Q: The target is a SnoaL-like domain-containing protein: MTTEITAYDPTRLPAPVLSYLDARDENRYADARVLFAPAATVLDDGRTYQGTDEIGAWIERSSDEYEYTATRIGQRTDDESSITVQIRLDGNFPGGTVTLRYQFELEEDQITRLEIEV

The starting antibody Fv, numbered sequentially along each chain, is: VH: EVQLVQSGAEVKKPGSSVKVSCKASGYTFTSVLMHWVRQAPGQGLEWIGEIDPEDGKTNYNQKFKDRATLTVDKSTSTAYMELSSLRSEDTAVYYCARPIVSADHPLFLGIWGQGTLVTVSS VL: DIQMTQSPSSVSASVGDRVTITCKASQGNRKFFAWYQQKPGKSPKLLIYAAGRLGSGVPSRFSDSGSGTDFTLTISSLQPEDFATYFCQQIYGNTMTFGGGTKVEIK

This is the structural model for those sequences.
Amino acid sequence: MTTEITAYDPTRLPAPVLSYLDARDENRYADARVLFAPAATVLDDGRTYQGTDEIGAWIERSSDEYEYTATRIGQRTDDESSITVQIRLDGNFPGGTVTLRYQFELEEDQITRLEIEV
Amino acid sequence: EVQLVQSGAEVKKPGSSVKVSCKASGYTFTSVLMHWVRQAPGQGLEWIGEIDPEDGKTNYNQKFKDRATLTVDKSTSTAYMELSSLRSEDTAVYYCARPIVSADHPLFLGIWGQGTLVTVSS
Amino acid sequence: DIQMTQSPSSVSASVGDRVTITCKASQGNRKFFAWYQQKPGKSPKLLIYAAGRLGSGVPSRFSDSGSGTDFTLTISSLQPEDFATYFCQQIYGNTMTFGGGTKVEIK
Repeated sequence: MTTEITAYDPTRLPAPVLSYLDARDENRYADARVLFAPAATVLDDGRTYQGTDEIGAWIERSSDEYEYTATRIGQRTDDESSITVQIRLDGNFPGGTVTLRYQFELEEDQITRLEIEV
Repeated sequence: EVQLVQSGAEVKKPGSSVKVSCKASGYTFTSVLMHWVRQAPGQGLEWIGEIDPEDGKTNYNQKFKDRATLTVDKSTSTAYMELSSLRSEDTAVYYCARPIVSADHPLFLGIWGQGTLVTVSS
Repeated sequence: DIQMTQSPSSVSASVGDRVTITCKASQGNRKFFAWYQQKPGKSPKLLIYAAGRLGSGVPSRFSDSGSGTDFTLTISSLQPEDFATYFCQQIYGNTMTFGGGTKVEIK
């Protein structure tokens, strides 16, 4: 069964999601970090990062590791407070191409959960 | 949950070809590259190549470029590795493998099929 | 072809010993380097990757380090389940290359 992901359209993204993605693309670490709620979680690579201090460290470490080109290719509004953004990463090395789903949960214009998976 | 299940062992004669299948489940097949690695008996690991299941684009180890063909069937979530002009030194266990995935670091092979023994003998 | 030199080819050791395995790579960038464990008849298992991250379920007695292009896997206190073959891997020159392997055997 196929998912109902539609083409990327930033005008239909919640503001904190778009701001997060823009901040990450521009390596604006503090701007990305403040978009998370104090008790937020990030799940990436099977690891859980809890609260803004751990999430901040994750943002800074991730930004410094590898050179990928990130392309926002799709999105899906999952419900009133949840959205998935489909992002393709292209690196110039073996294993360097992947399409990820960034699954955001929001409350009061803050990100409360971000899960990254395929 | 995530699984890669490969076809069964094969016995082949020199000069023939073999096609090994790898059926993926538990994730979005087209989102992650599929790699193929082999291991001759008692020896180390040798990367054959990778394929992007979304568009079929391949990248081969130069050693295998003229004899290996990687393909996918999106409708069955299955990857294939075909090796032609087999020789006795192609006797090996052949693995499909996919990376663990993360937003921001190189993708190392964390999920492996069970392996397919290909024996080439006259 | 790009080569990795892994040494030793085998180690005979006792439970509780410290075991060290070394690979010489083409580059010193530890984030393009990984270690795998393989038990007889089983598929390889990703052990350490991306500059020292432990794979799922990998105990903390496993660690790695690097100096220049020399990379080292350390098992701080060998356990019975650690008898296996270990492989290093690098990503370099548009290819994945594995070391020749180190078999860790009971003394």

A: Every structure and binding outcome here comes from computation, not from experiment.

Q: What happens with VH S102K, VH D104Y and VL L54W together?

A: Predicted affinity falls sharply. In the starting sequence, VH S102 hydrogen-bonds to target D44, VH D104 to target S62, and the VL L54 backbone to target R47. The altered antibody cannot be placed reliably, so its contacts are unknown. Larger side chains may crowd CDR-H3, but no single replacement can be blamed.

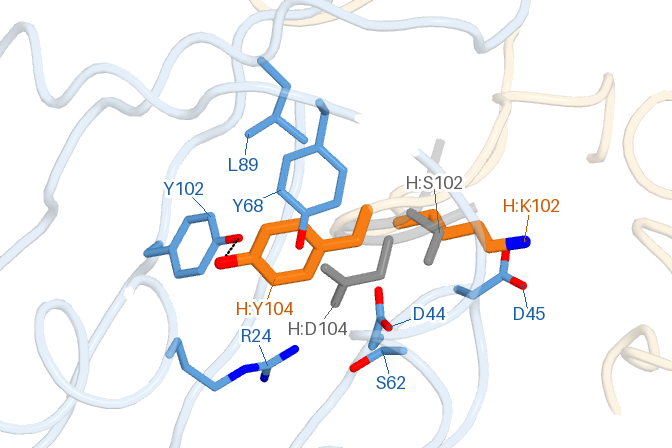
VH D104Y and S102K are shown near target D44, D45 and S62, with old side chains gray, new ones orange and target residues blue. The close-ups each come from a single predicted structure, whose polar contacts are dashed; the discussion ignores those that don't recur across predictions.

Q: What about VH H105L alone?

A: It is expected to hurt badly. This CDR-H3 histidine hydrogen-bonds to target D45 and rests against target Y66. Leucine cannot make that bond, which may matter in this parent sequence, though the new complex is too uncertain to interpret.

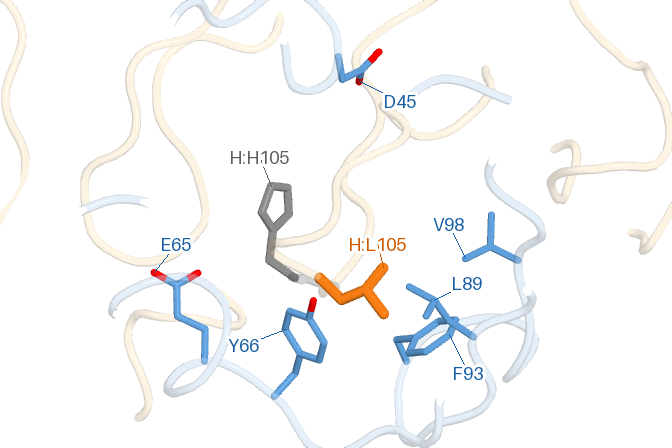
VH H105L is shown with target D45, Y66 and F93.

Q: How does a design with VH T28R, VH E50L and VL L54P fare?

A: Predicted affinity decreases. VH R28 in CDR-H1 brings a positive charge close to target R101. VH L50 in CDR-H2 still touches target P94 but loses the glutamate's hydrogen bond to the target G95 backbone. VL P54 preserves the backbone bond to target R47, while VH S31 loses its bond to target T99. Repulsion and lost bonds could both contribute.

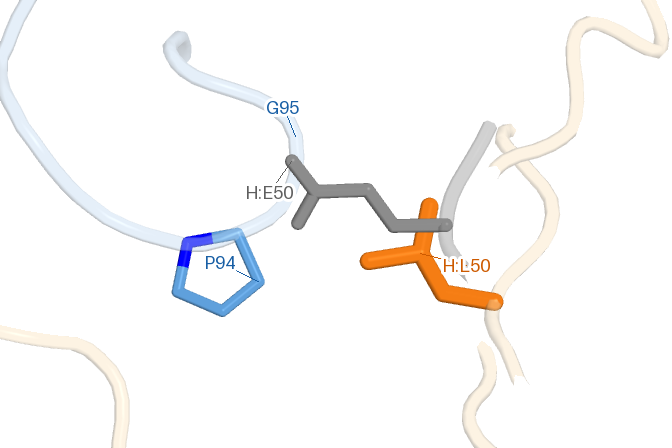
VH E50L is shown beside target P94 and G95.

Q: And VH D104S?

A: Predicted affinity rises, and this design becomes the parent sequence. The aspartate bonds to target S62 but sits close to the similarly charged target D44. Serine stays against target S62 and hydrogen-bonds to target E65 instead. A small, neutral, polar side chain probably suits these acidic surroundings better.

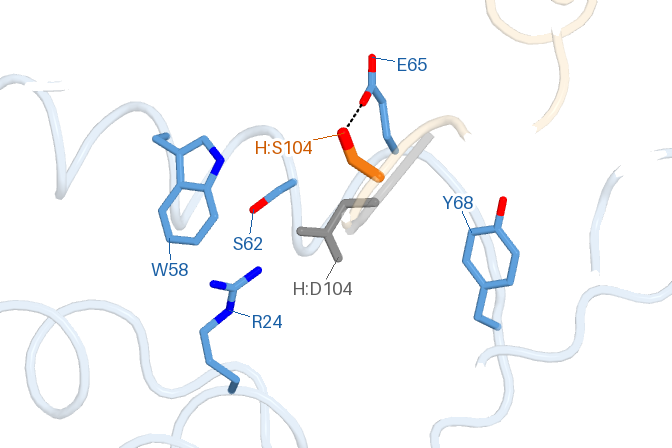
VH D104S is shown with target W58, S62 and E65.

Q: What do VH S31G, VH H105I and VL R53N do?

A: The design is far inferior by the score. In the parent sequence, VH S31 lies against target T99 and V118, VH H105 bonds to target D45, and VL R53 in CDR-L2 forms a salt bridge with that same aspartate. No dependable arrangement emerges afterward, but removing partners of target D45 is a plausible cost.

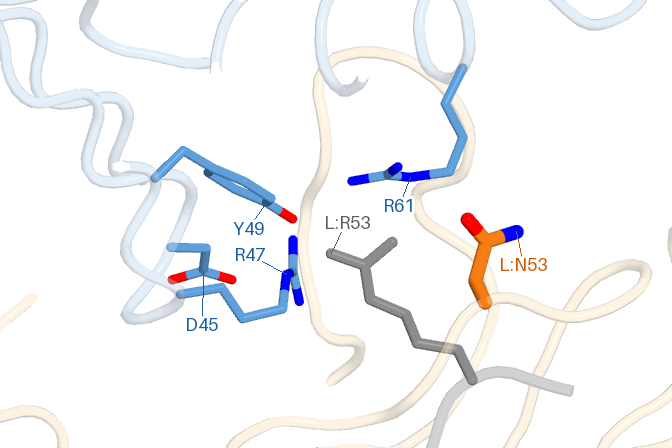
VL R53N is shown near target D45, R47 and R61.

Q: Suppose VH S31G and H105I come with VH L33N instead?

A: Predicted affinity falls below that of the parent sequence. VH G31 keeps the backbone bond to target T99 but loses the serine's packing, and VH N33 only grazes target G95 and T97, where leucine sits snugly. VH I105 gives up the bond to target D45 while adding contact with target Y68 and F93. The salt bridge from VH D52 to target R88 also disappears. The added packing apparently does not cover the losses.

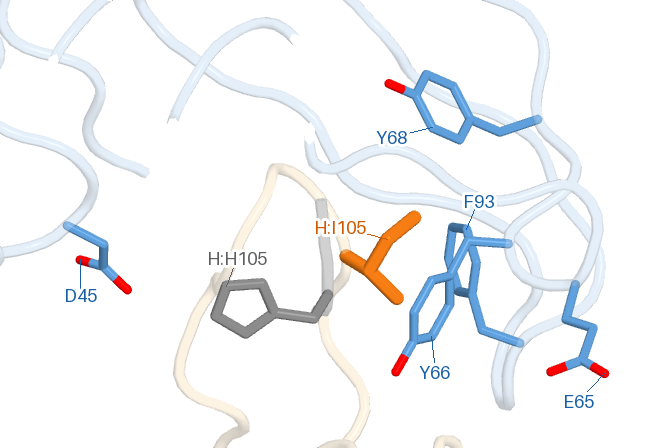
VH H105I is shown with target D45, Y66, Y68 and F93.

Q: What comes of VH V32L with VH H105R?

A: Predicted affinity decreases steeply. VH L32 in CDR-H1 keeps contact with target V118 and adds target V98. VH R105 trades the bond to target D45 for a salt bridge with target E65, but also approaches the positive target R61. That repulsion may contribute, although the two replacements are not separated.

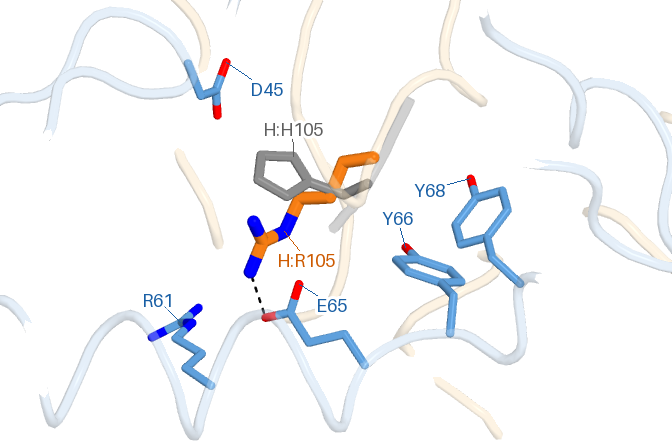
VH H105R is shown among target D45, R61 and E65.

Q: How about VH N59S and VH F108L?

A: The pair is expected to hurt greatly. VH N59 in CDR-H2 only brushes target P94, as VH F108 in CDR-H3 does target Y66. The new design has no trustworthy placement, and those faint contacts do not explain the drop.

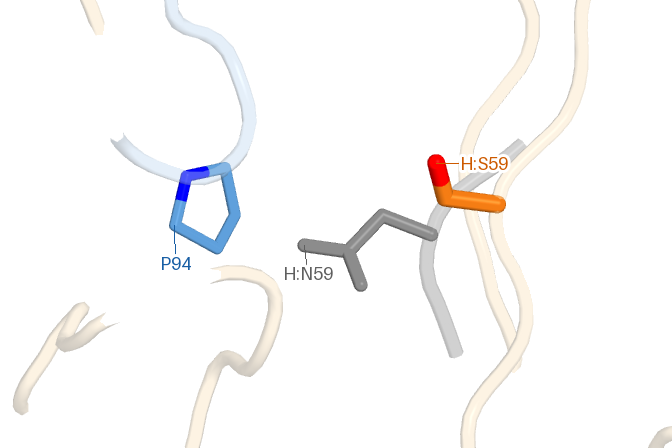
VH N59S is shown with target P94.

Q: What is the effect of VH S31A with VH I100R?

A: Predicted affinity increases, and both replacements join the parent sequence. VH A31 retains the serine's backbone bond to target T99 and its packing. In CDR-H3, VH I100 hardly reaches target D45, whereas arginine forms a salt bridge with it and bonds to its backbone, despite nearing target R47. VL A50 and VL R53 also gain contacts with target R61. The new charge pair is a likely contributor, but is not isolated here.

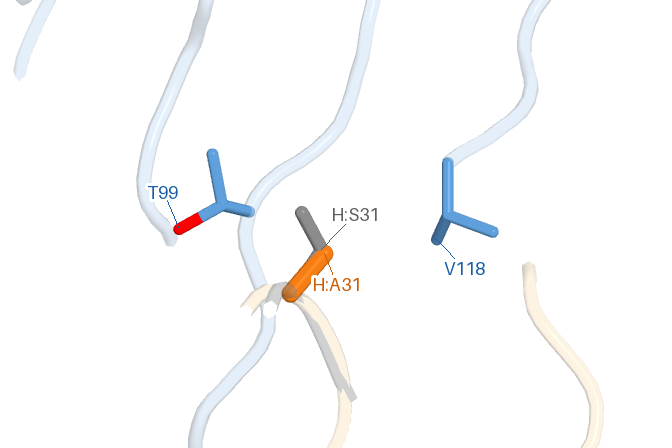
VH S31A is shown beside target T99 and V118.

Q: What follows from VH A31M, S102I and H105Y?

A: Predicted affinity falls a long way. In the current parent sequence, VH A31 meets target T99 and V118, VH S102 meets target D45, and VH H105 now lies against target Y68, F93 and G96. All three replacements add bulk, so crowding is possible, but the modelled complex is too doubtful to show it.

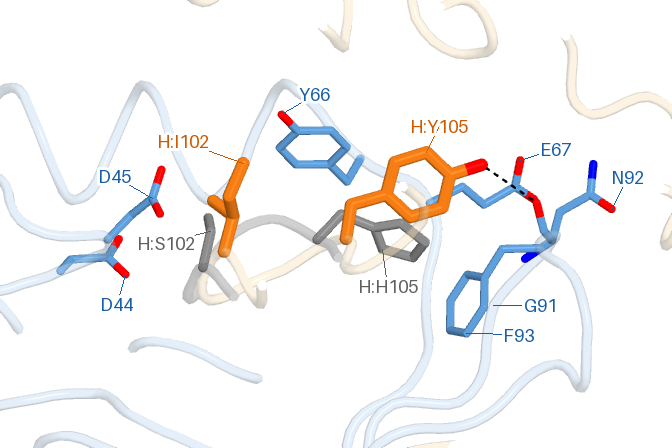
VH H105Y and S102I are shown with target D44, D45, Y66 and F93.

Q: And VH A31S together with VH R100T?

A: This design is much inferior by the score. VH position 31 makes the same contacts either way, but threonine at VH position 100 loses the salt bridge and backbone bond to target D45. Other contacts shift too: VH S102 regains a bond to target D44, while VL K31 loses one to target E65. The pattern again suggests that the arginine matters, though both positions change together.

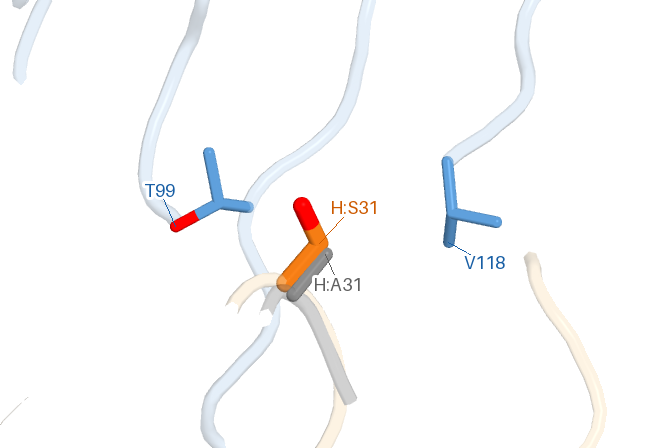
VH A31S is shown next to target T99 and V118.

Q: What does VH V32I do by itself?

A: Predicted affinity is essentially unchanged, so the parent sequence keeps valine. Isoleucine touches target V98 as well as V118, and VH V101 gains contact with target E117, but VL A50 loses its backbone bond to target R61. These changes may simply cancel.

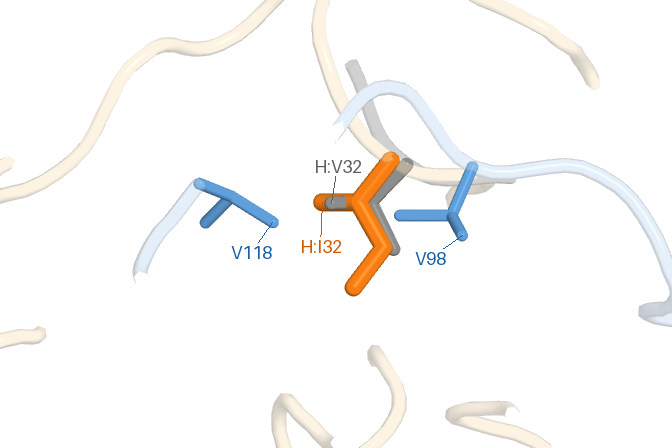
VH V32I is shown with target V98 and V118.

Q: How do VH L33N, H105G and P106T fare together?

A: They are expected to help, and all three enter the parent sequence. VH T106 keeps the proline's contact with target V98 and adds a hydrogen bond to the target P94 backbone, while VL F32 gains contact with target N92.

There are losses too. VH N33 and VH G105 make only faint contact, VH W47 leaves target P94, and VH D52 loses its salt bridge with target R88. Adding glycine and removing proline may let CDR-H3 settle differently, and the histidine may be dispensable now that it no longer bonds to target D45. No replacement earns the credit alone.

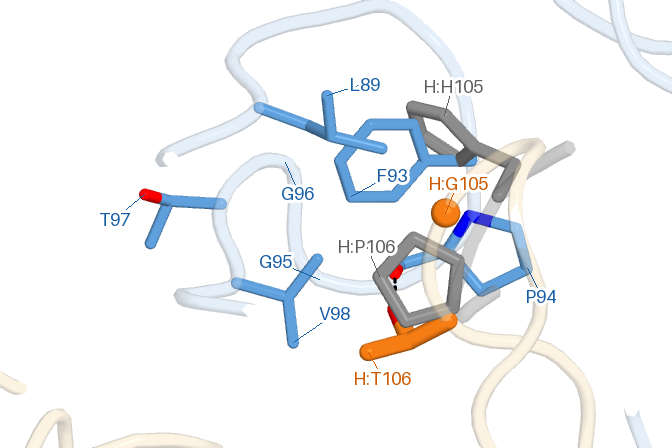
VH H105G and P106T are shown near target F93, P94 and V98.

Q: What about VH T106W with VH L107A?

A: Predicted affinity decreases greatly. VH W106 lies against target D45 and Y66, giving up the threonine's contacts with target P94 and V98. VH position 107 moves the opposite way, from target Y66 to a backbone bond with target P94. This exchange suggests that the loop rearranges unfavorably, perhaps to accommodate tryptophan.

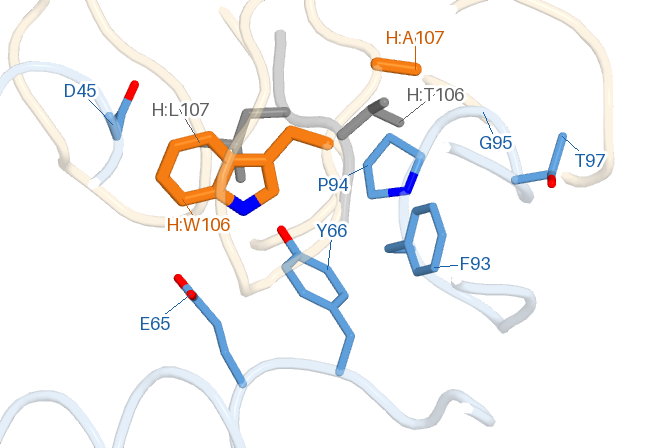
VH T106W and L107A are shown with target D45, Y66 and P94.

Q: Which design is best overall?

A: It is the one carrying VH S31A, L33N, I100R, D104S, H105G and P106T, with VL unchanged. Its predicted affinity is far above that of the start, and its interface is modelled with confidence. Its sequence is: VH: EVQLVQSGAEVKKPGSSVKVSCKASGYTFTAVNMHWVRQAPGQGLEWIGEIDPEDGKTNYNQKFKDRATLTVDKSTSTAYMELSSLRSEDTAVYYCARPRVSASGTLFLGIWGQGTLVTVSS VL: DIQMTQSPSSVSASVGDRVTITCKASQGNRKFFAWYQQKPGKSPKLLIYAAGRLGSGVPSRFSDSGSGTDFTLTISSLQPEDFATYFCQQIYGNTMTFGGGTKVEIK

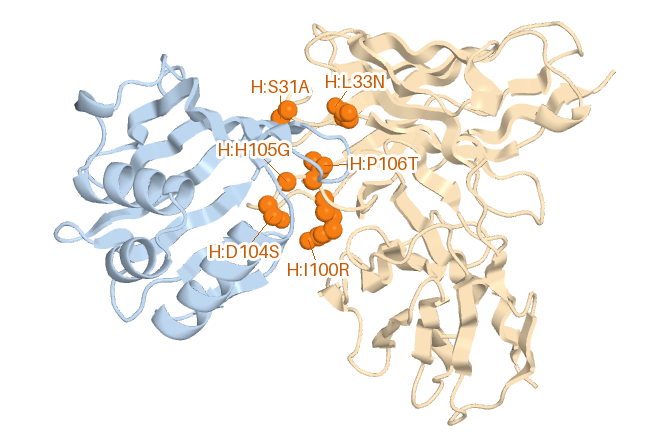
The whole final complex is shown with the target pale blue, the binder pale orange and side chains that differ from the start as orange spheres.

Q: What does this target want from a binder?

A: The predictions favor positive and neutral polar partners for its acidic patch. Target D45 forms salt bridges with VH R100 and VL R53 and a hydrogen bond with VL Y49. The VH A103 backbone bonds to target D44 and Y68, and a small, uncharged serine at VH position 104 bonds to target E65. That serine is the only gain traced to a single replacement.

Around this patch, the favored design offers nonpolar and aromatic surfaces. VH Y27, V32 and V101 together cover target V98, L100 and V118, VH L107 and VL F32 meet target Y66, and VH F108 and VL I91 meet target P94. A small residue at VH position 31 holds the backbone bond to target T99. VH G105 and T106 are favored as a set with VH N33.

The predictions argue against a negative charge beside target D44 and against stripping target D45 of its partners. More tentatively, because those replacements come in groups, they disfavor bulky additions at VH positions 102 and 104 to 106, and arginine at VH positions 28 or 105, where it faces a target arginine.